The target is a DOPA 4,5-dioxygenase from Novosphingobium, or possibly one domain of it. The site considered here is a helical surface that mixes charged, polar and hydrophobic side chains.

Target sequence: MSLFRDYHAHVYFDPHEAGEAERLCLSMRDALGVAMGRVHSRPVGPHPRGSCQMTIPADRLSEALPWMMVHRGNFTVFCHGNSGNDLADHTAHVMWLGDSERLNLDQFRPN

The binder is a nanobody, numbered sequentially along its chain rather than by an antibody scheme.

Starting sequence: DVQLQASGGGSVQAGGSLRLSCVASQNVDSFLGVGWYRQVPGSQRERVALIVLDVIQYAGSVEGRFTISRDNAKNSIYLQMNNLKPEDSAVYYCRAFELKAYWGQGTQVTVSS

Structure prediction before any mutation:
């Protein structure tokens, strides 16, 4: 079993960008067959802005990463592996397409 | 708007070879990625071979036996399958993708012992 079971890619957007961000995620789903989550217009969980999660199976990253590099435009995409260690997955096992942003990590820390 | 036409399947005995062809309605170098997948009834479609930005990957079960290639002048993607085994029997689909995915109609490969 690989270190990561799968990957998440979170497309971040401001409220006025939600429609364009949704179209990007739908295009990714249609091109690659990867699962698309809900479009969250407000921050949820660790995410600093509106976001939409794409779930990328471990054996599909070699398709998904180039696709995002070519097509993401000006959207920031926070990508991370899923190892079973949520804190490590949001700190060490990360990749940022665009400028990195500060996450709310409180939910992953004890106390 | 993009059409893919797969061909070249058939029946062979184990140890034999087949060459699958997939003709696209446009230049195959214009896609981000092209590949071959296969499916047996009741199972999920599995990746066999993939080219993305000129990087080639194979499923472990076919590495060393299968070769993917493309010919831009003929708008074609090929899968050369050597040393075929009964477990290679499946419907083979070609795929091309950019902003969306396009699939061929499939071509049956049957390998008898």
């Amino acid at each position: 079993m690989s270190l990561f079971r799968d990957y998440h890619a979170h497309v971040y957007f401001d409220p006025h960008e939600a429609g364009e961000a949704e179209r990007l995620c739908l295009s990714m789903r249609d091109a690659l067959g990867v699962a698309m989550g809900r479009v969250h217009s407000r921050p949820v969980g660790p995410h600093p802005r509106g976001s939409c999660q794409m779930t990328i199976p471990a054996d599909r990253l070699s398709e998904a990463l180039p696709w995002m590099m070519v097509h993401r435009g000006n959207f920031t995409v926070f990508c991370h592996g899923n190892s079973g260690n949520d804190l490590a997955d949001h700190t060490a096992h990360v990749m940022w397409l665009g400028d990195s942003e500060r996450l709310n990590l409180d939910q992953f820390r004890p106390n | 708007d993009v059409q893919l036409q797969a061909s070249g399947g058939g029946s062979v005995q184990a140890g034999g070879s087949l060459r699958l062809s997939c003709v696209a309605s446009q230049n195959v170098d214009s896609f981000l990625g092209v590949g071959w997948y296969r499916q047996v009834p009741g199972s999920q479609r599995e990746r066999v071979a993939l080219i993305v930005l000129d990087v080639i990957q194979y499923a472990g079960s076919v590495e060393g036996r299968f070769t993917i290639s493309r010919d831009n002048a003929k708008n074609s993607i090929y899968l050369q399958m050597n040393n075929l085994k009964p477990e290679d029997s499946a419907v083979y689909y070609c795929r091309a993708f950019e902003l969306k995915a396009y699939w061929g109609q499939g071509t049956q490969v049957t390998v008898s012992s």

All structures and binding effects here are computed, and none is measured. Each trial makes one change to the baseline, the best design so far, and is compared with it. The first baseline is the starting nanobody, which has no reliable predicted position on the target.

Problem: What happens with threonine in place of Val52, in the binder's CDR2?

Solution: The nanobody is predicted to bind more weakly. Threonine keeps valine's branched shape but trades a methyl group for a hydroxyl. Neither version docks reliably, so no particular contact can be blamed, and Val52 stays.

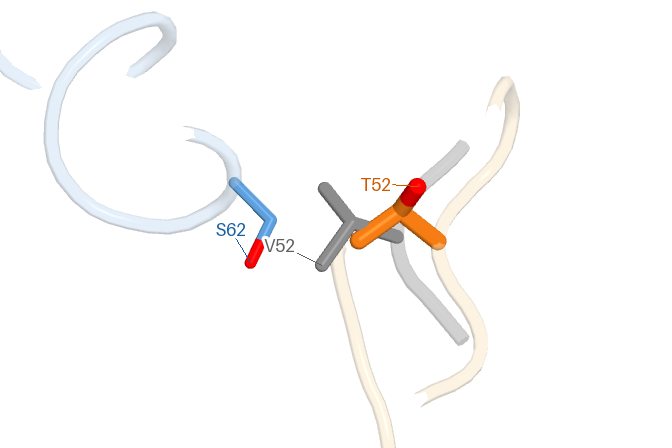
Threonine in place of Val52 near target Ser62, with the old binder laid onto the new pose, the old side chain gray, the new one orange and target residues blue. The close-ups each come from a single predicted structure, whose polar contacts are dashed; a bond that most other predictions lack is treated as absent in the text.

Problem: How does the binder fare with tyrosine in place of Gln57, also in CDR2?

Solution: Predicted affinity decreases. A flexible amide gives way to a bulky aromatic ring, and the binder's placement is uncertain with either. The baseline keeps glutamine.

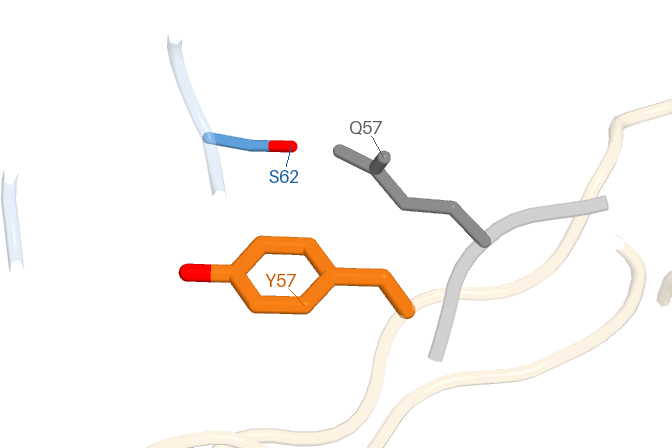
Tyrosine in place of Gln57, shown with target Ser62.

Problem: In CDR3, what is the effect of tyrosine in place of Lys100?

Solution: This change is expected to hurt. It removes a positive charge and adds a rigid ring without settling the nanobody on the target. There are no dependable contacts to explain the loss, and lysine remains.

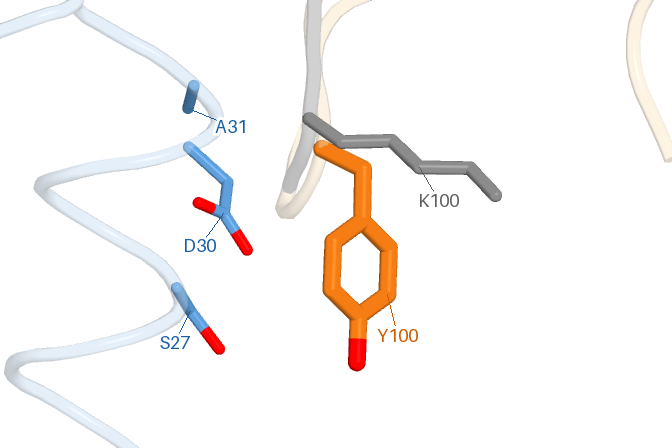
Tyrosine in place of Lys100, with target Ser27, Asp30 and Ala31.

Problem: What comes of lysine in place of Leu53 in CDR2?

Solution: Predicted binding is reduced, so leucine is retained. A charged side chain is harder to bury than a hydrocarbon one, which could matter here, but the docking is too uncertain before and after to tell.

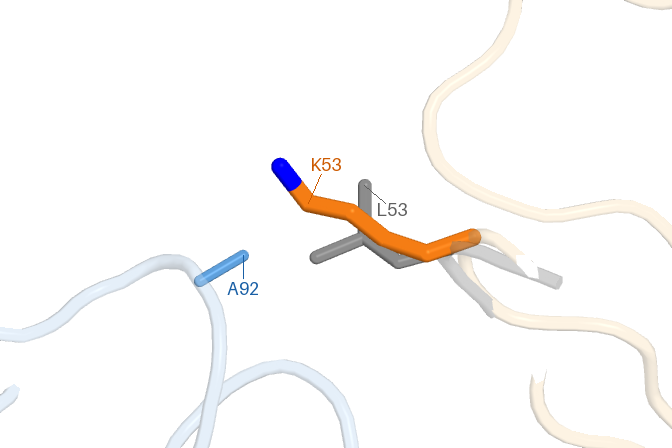
Lysine in place of Leu53 near target Ala92, with the old binder laid onto the new pose.

Problem: What does tyrosine in place of Phe97 do in CDR3?

Solution: The variant is predicted to bind more weakly and is set aside. The only addition is a hydroxyl at the ring's tip, which needs room and a hydrogen-bonding partner if buried. With both poses in doubt, it is unclear whether it finds either.

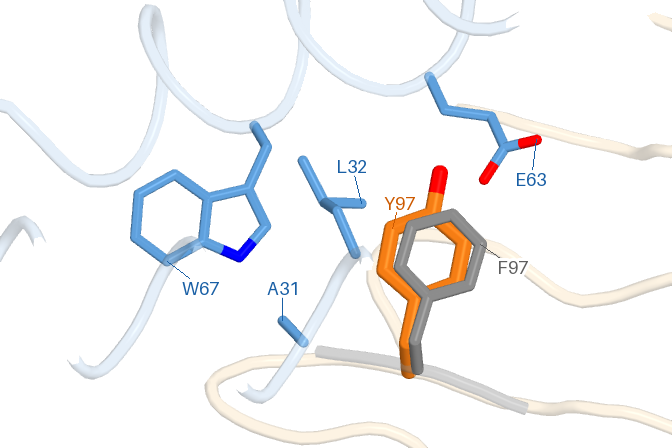
Tyrosine in place of Phe97, with target Ala31, Leu32, Glu63 and Trp67.

Problem: And serine in place of Phe97?

Solution: Predicted affinity decreases here too. Serine removes the ring altogether, and the binder still has no settled position. Together with the tyrosine result, this suggests a preference for a large, wholly nonpolar side chain, and Phe97 stays.

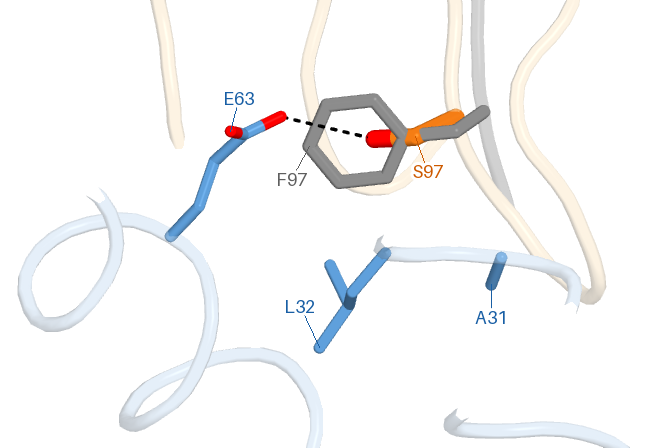
Serine in place of Phe97, with target Ala31, Leu32 and Glu63.

Problem: Back in CDR2, what follows from asparagine in place of Val52?

Solution: The change is expected to hurt, and the baseline stands. Neither pose is reliable enough to show why. Since threonine and asparagine are both more polar than valine, a reasonable inference is that this position favors a hydrophobic group.

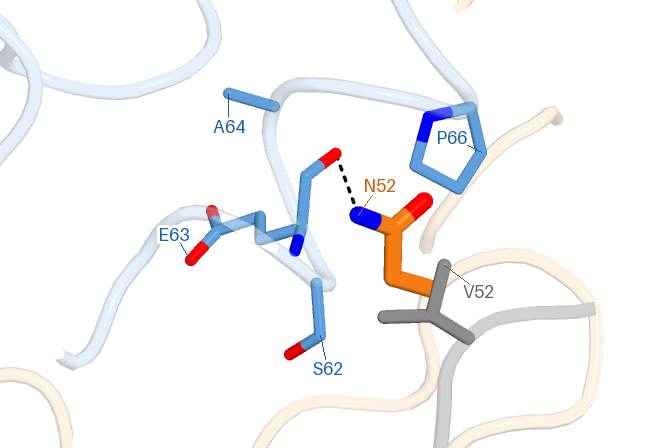
Asparagine in place of Val52, with target Ser62, Glu63, Ala64 and Pro66.

Problem: How does serine in place of Gln57 compare?

Solution: Predicted binding is reduced. Serine is still polar but has much less reach, and the docking stays unresolved. Neither a small hydroxyl side chain nor a large one improves on glutamine, which is kept.

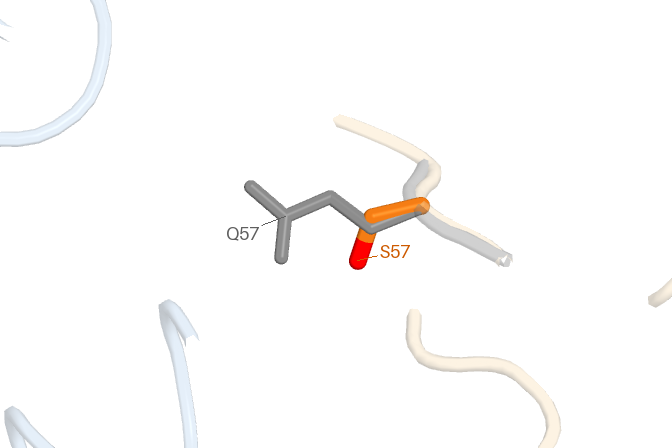
Serine in place of Gln57, with the old binder laid onto the new pose and no target residue close enough to draw.

Problem: In CDR1, what happens with tryptophan in place of the binder's Leu32?

Solution: The nanobody is predicted to bind more weakly. Tryptophan offers more hydrophobic surface but is broader and stiffer than leucine. No trustworthy interface emerges with either residue, so the cause is open and leucine remains.

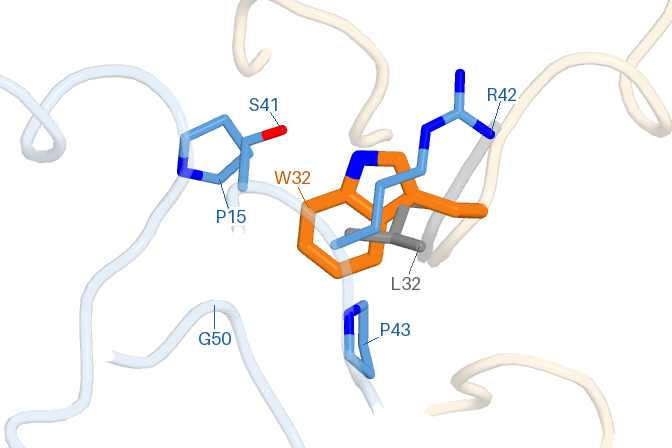
Tryptophan in place of binder Leu32 near target Pro15, Ser41, Arg42, Pro43 and Gly50, with the old binder laid onto the new pose.

Problem: What is the effect of threonine in place of Lys100 in CDR3?

Solution: Predicted binding is essentially unchanged, and the baseline keeps lysine. The pose is uncertain in both cases. Threonine removes the positive charge just as tyrosine does, so losing that charge probably does not by itself explain the tyrosine result.

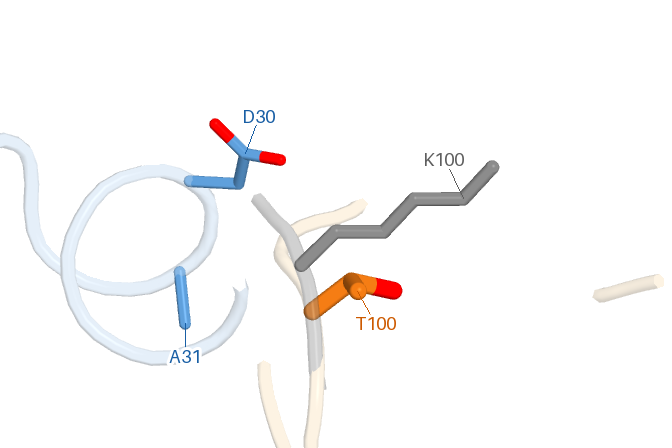
Threonine in place of Lys100, with target Asp30 and Ala31.

Problem: What does valine in place of Leu50 do in CDR2?

Solution: Predicted affinity decreases, and Leu50 stays. Valine is also hydrophobic, but is shorter and branches closer to the backbone. Reach or shape may matter, though neither design docks firmly enough to show it.

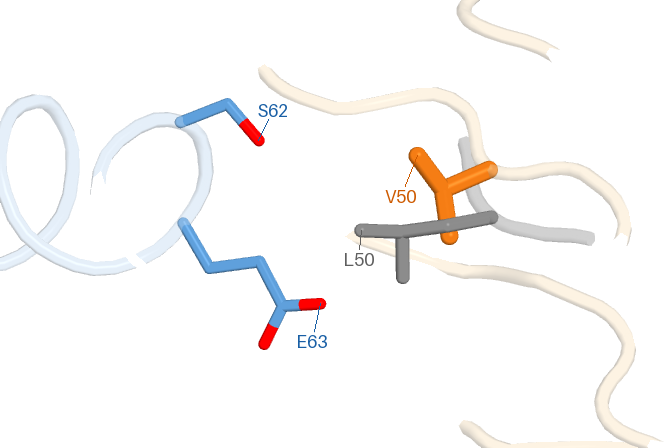
Valine in place of Leu50, with target Ser62 and Glu63.

Problem: How does the binder fare with aspartate in place of its Leu32?

Solution: This change is expected to hurt and is dropped. It puts a short, charged group where CDR1 has a nonpolar one, and the binder's placement remains unclear. Given the tryptophan result as well, the position may favor leucine's size along with its hydrophobicity.

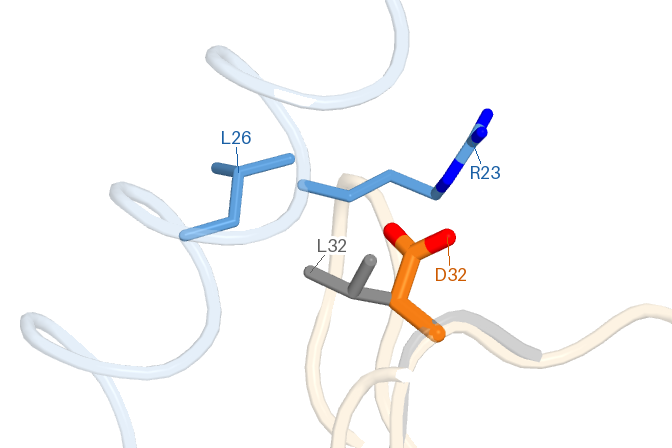
Aspartate in place of binder Leu32 near target Arg23 and Leu26, with the old binder laid onto the new pose.

Problem: What comes of glutamate in place of Gln57 in CDR2?

Solution: The nanobody is predicted to bind more tightly, and this design becomes the baseline. Where the glutamine version has no reliable pose, this one settles onto the target, with Glu57 hydrogen bonding to target Ser62. Glutamate has about the same reach as glutamine, but its charged carboxylate is a stronger acceptor for a serine hydroxyl. That combination of length and charge may be what glutamine, tyrosine and serine all lack.

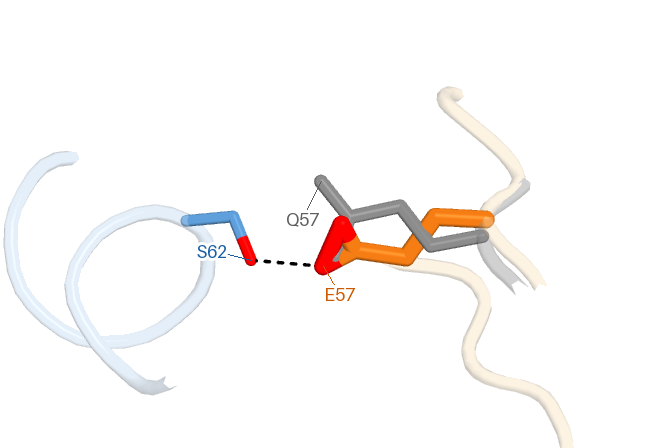
Glutamate in place of Gln57, shown with target Ser62.

Problem: Nearby in CDR2, what happens with leucine in place of Val55?

Solution: Predicted binding is improved, and Leu55 joins Glu57 in the baseline. Neither valine nor leucine holds a consistent contact with the target at this position. Elsewhere, however, the binder's Leu32 gains a nonpolar contact with target Val70. The benefit may therefore be indirect, perhaps through a small shift in how the loops sit.

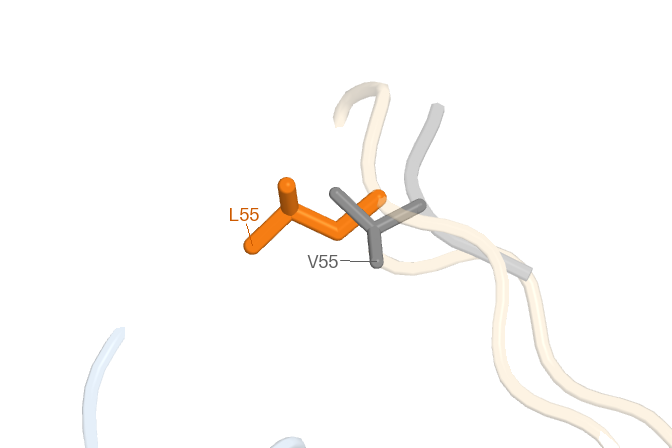
Leucine in place of Val55, with no target residue close enough to draw.

Problem: In CDR3, what is the effect of aspartate in place of Glu98?

Solution: Predicted affinity increases greatly, and Asp98 is carried forward. Both residues make a backbone hydrogen bond to target Trp67 and also hydrogen bond to target His71. Glutamate additionally rests against His71, a contact that aspartate gives up, and binder Lys100 no longer lies against target Asp30.

These losses do not explain so large a gain. One possibility is that the shorter side chain presents the same acidic group to His71 with less strain and less flexibility to surrender.

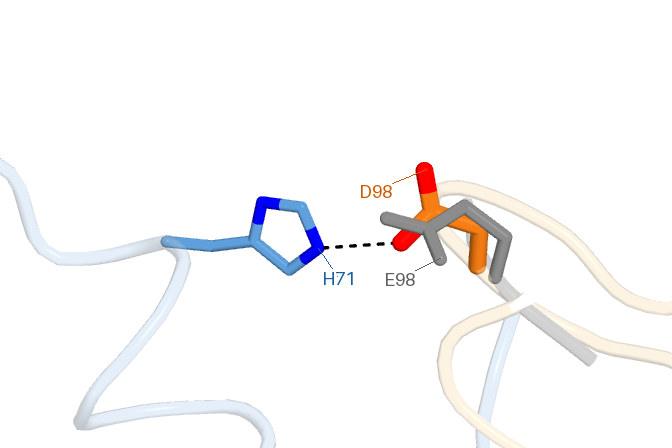
Aspartate in place of Glu98, shown with target His71.

Problem: What follows from proline in place of Leu99, the next residue in CDR3?

Solution: The variant is predicted to bind far more weakly, so leucine stays. Leu99 lies against target His71, whereas with proline the nanobody loses its reliable pose altogether. Proline cannot match leucine's reach, lacks a backbone NH and restricts the chain's angles. It may thus both remove the contact and disturb the neighboring Asp98.

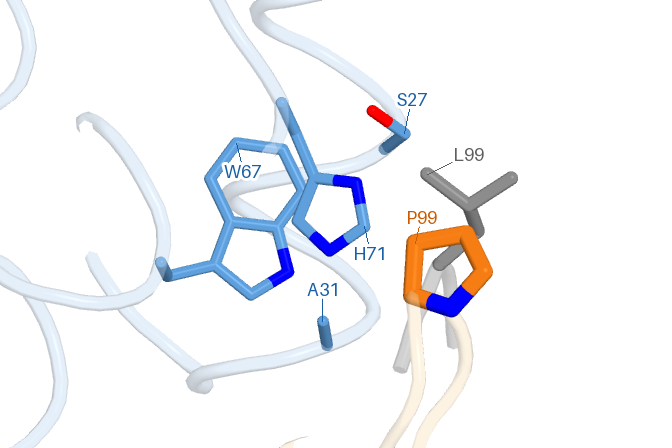
Proline in place of Leu99, with target Ser27, Ala31, Trp67 and His71.

Problem: What does proline in place of the binder's Leu32 do in CDR1?

Solution: Predicted binding is sharply reduced, and the baseline stands. Leu32 nestles against target Trp67 and Val70, a hydrophobic patch well suited to it. With proline, the docking becomes uncertain again. Tryptophan and aspartate also fare worse here, albeit on an earlier baseline, which suggests that the patch favors a medium-sized, flexible, nonpolar side chain. Proline may also distort the loop.

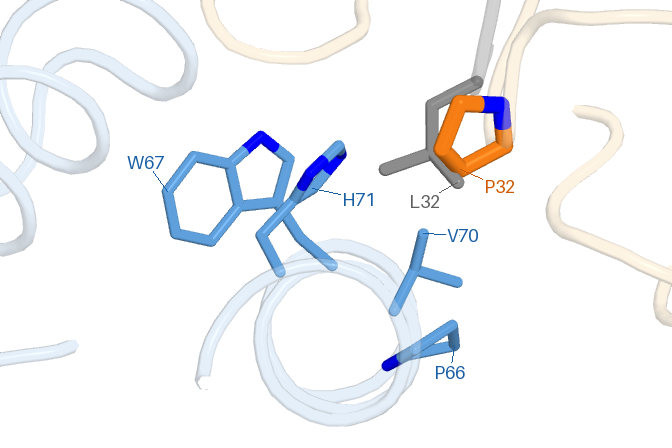
Proline in place of binder Leu32, with target Pro66, Trp67, Val70 and His71.

Problem: How does asparagine in place of Asp98 compare in CDR3?

Solution: The change is expected to hurt, and aspartate is kept. Asparagine preserves both the backbone hydrogen bond to target Trp67 and the hydrogen bond to target His71, so the contacts alone do not distinguish the designs. The shapes are similar, but a neutral amide may be a poorer partner for histidine than a carboxylate. Taken with the glutamate result, this suggests that both short length and negative charge count.

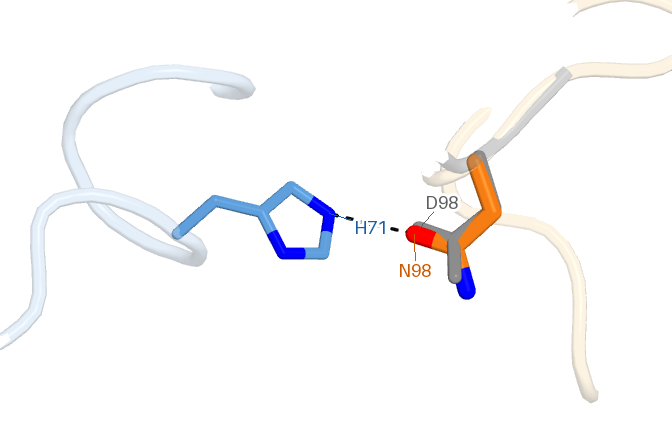
Asparagine in place of Asp98, shown with target His71.

The best design overall carries leucine in place of Val55, glutamate in place of Gln57 and aspartate in place of Glu98. It is predicted to bind far more tightly than the starting nanobody, and its modelled interface is well defined.

Final sequence: DVQLQASGGGSVQAGGSLRLSCVASQNVDSFLGVGWYRQVPGSQRERVALIVLDLIEYAGSVEGRFTISRDNAKNSIYLQMNNLKPEDSAVYYCRAFDLKAYWGQGTQVTVSS

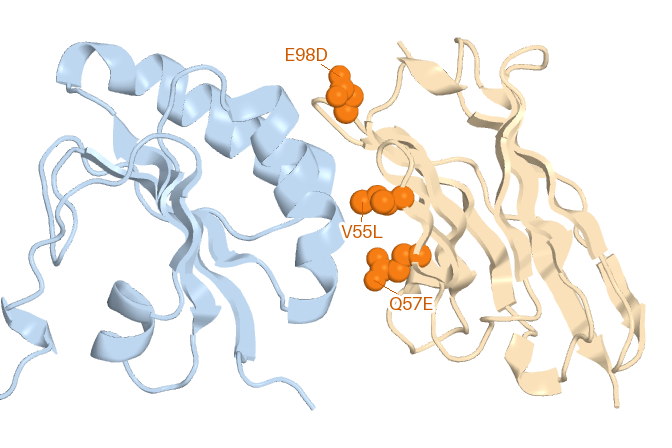
The whole final complex, with the target pale blue, the binder pale orange and the side chains that differ from the start as orange spheres.

On this target, the predictions favor a hydrophobic center made of the binder's existing side chains. Binder Leu32 covers target Trp67 and Val70, and Phe97 fits against target Leu32, Glu63 and Trp67. In CDR2, Leu50 meets target Glu63, Val52 meets Glu63 and Pro66, and Leu53 meets Pro66. In CDR3, Leu99 rests on target His71 and Ala101 on target Ala31.

Around that center, they favor acids of the appropriate length: glutamate at binder position 57 for target Ser62, and aspartate at 98 for target His71. Leucine is preferred to valine at 55, apparently indirectly. The binder's framework Arg47 and CDR3 Arg95 form salt bridges with target Glu63 and hydrogen bond to the backbones of target Asp59 and Ala31, respectively. Both also sit near the like charge of target Arg60, and no trial tests their contribution.

The predictions argue against proline at binder positions 32 and 99, and against lengthening or neutralizing Asp98. With less structural certainty, they also disfavor more polar residues at 32, 52, 53 and 97, bulky rings at 32, 57 and 100, and shorter side chains at 50 and 57.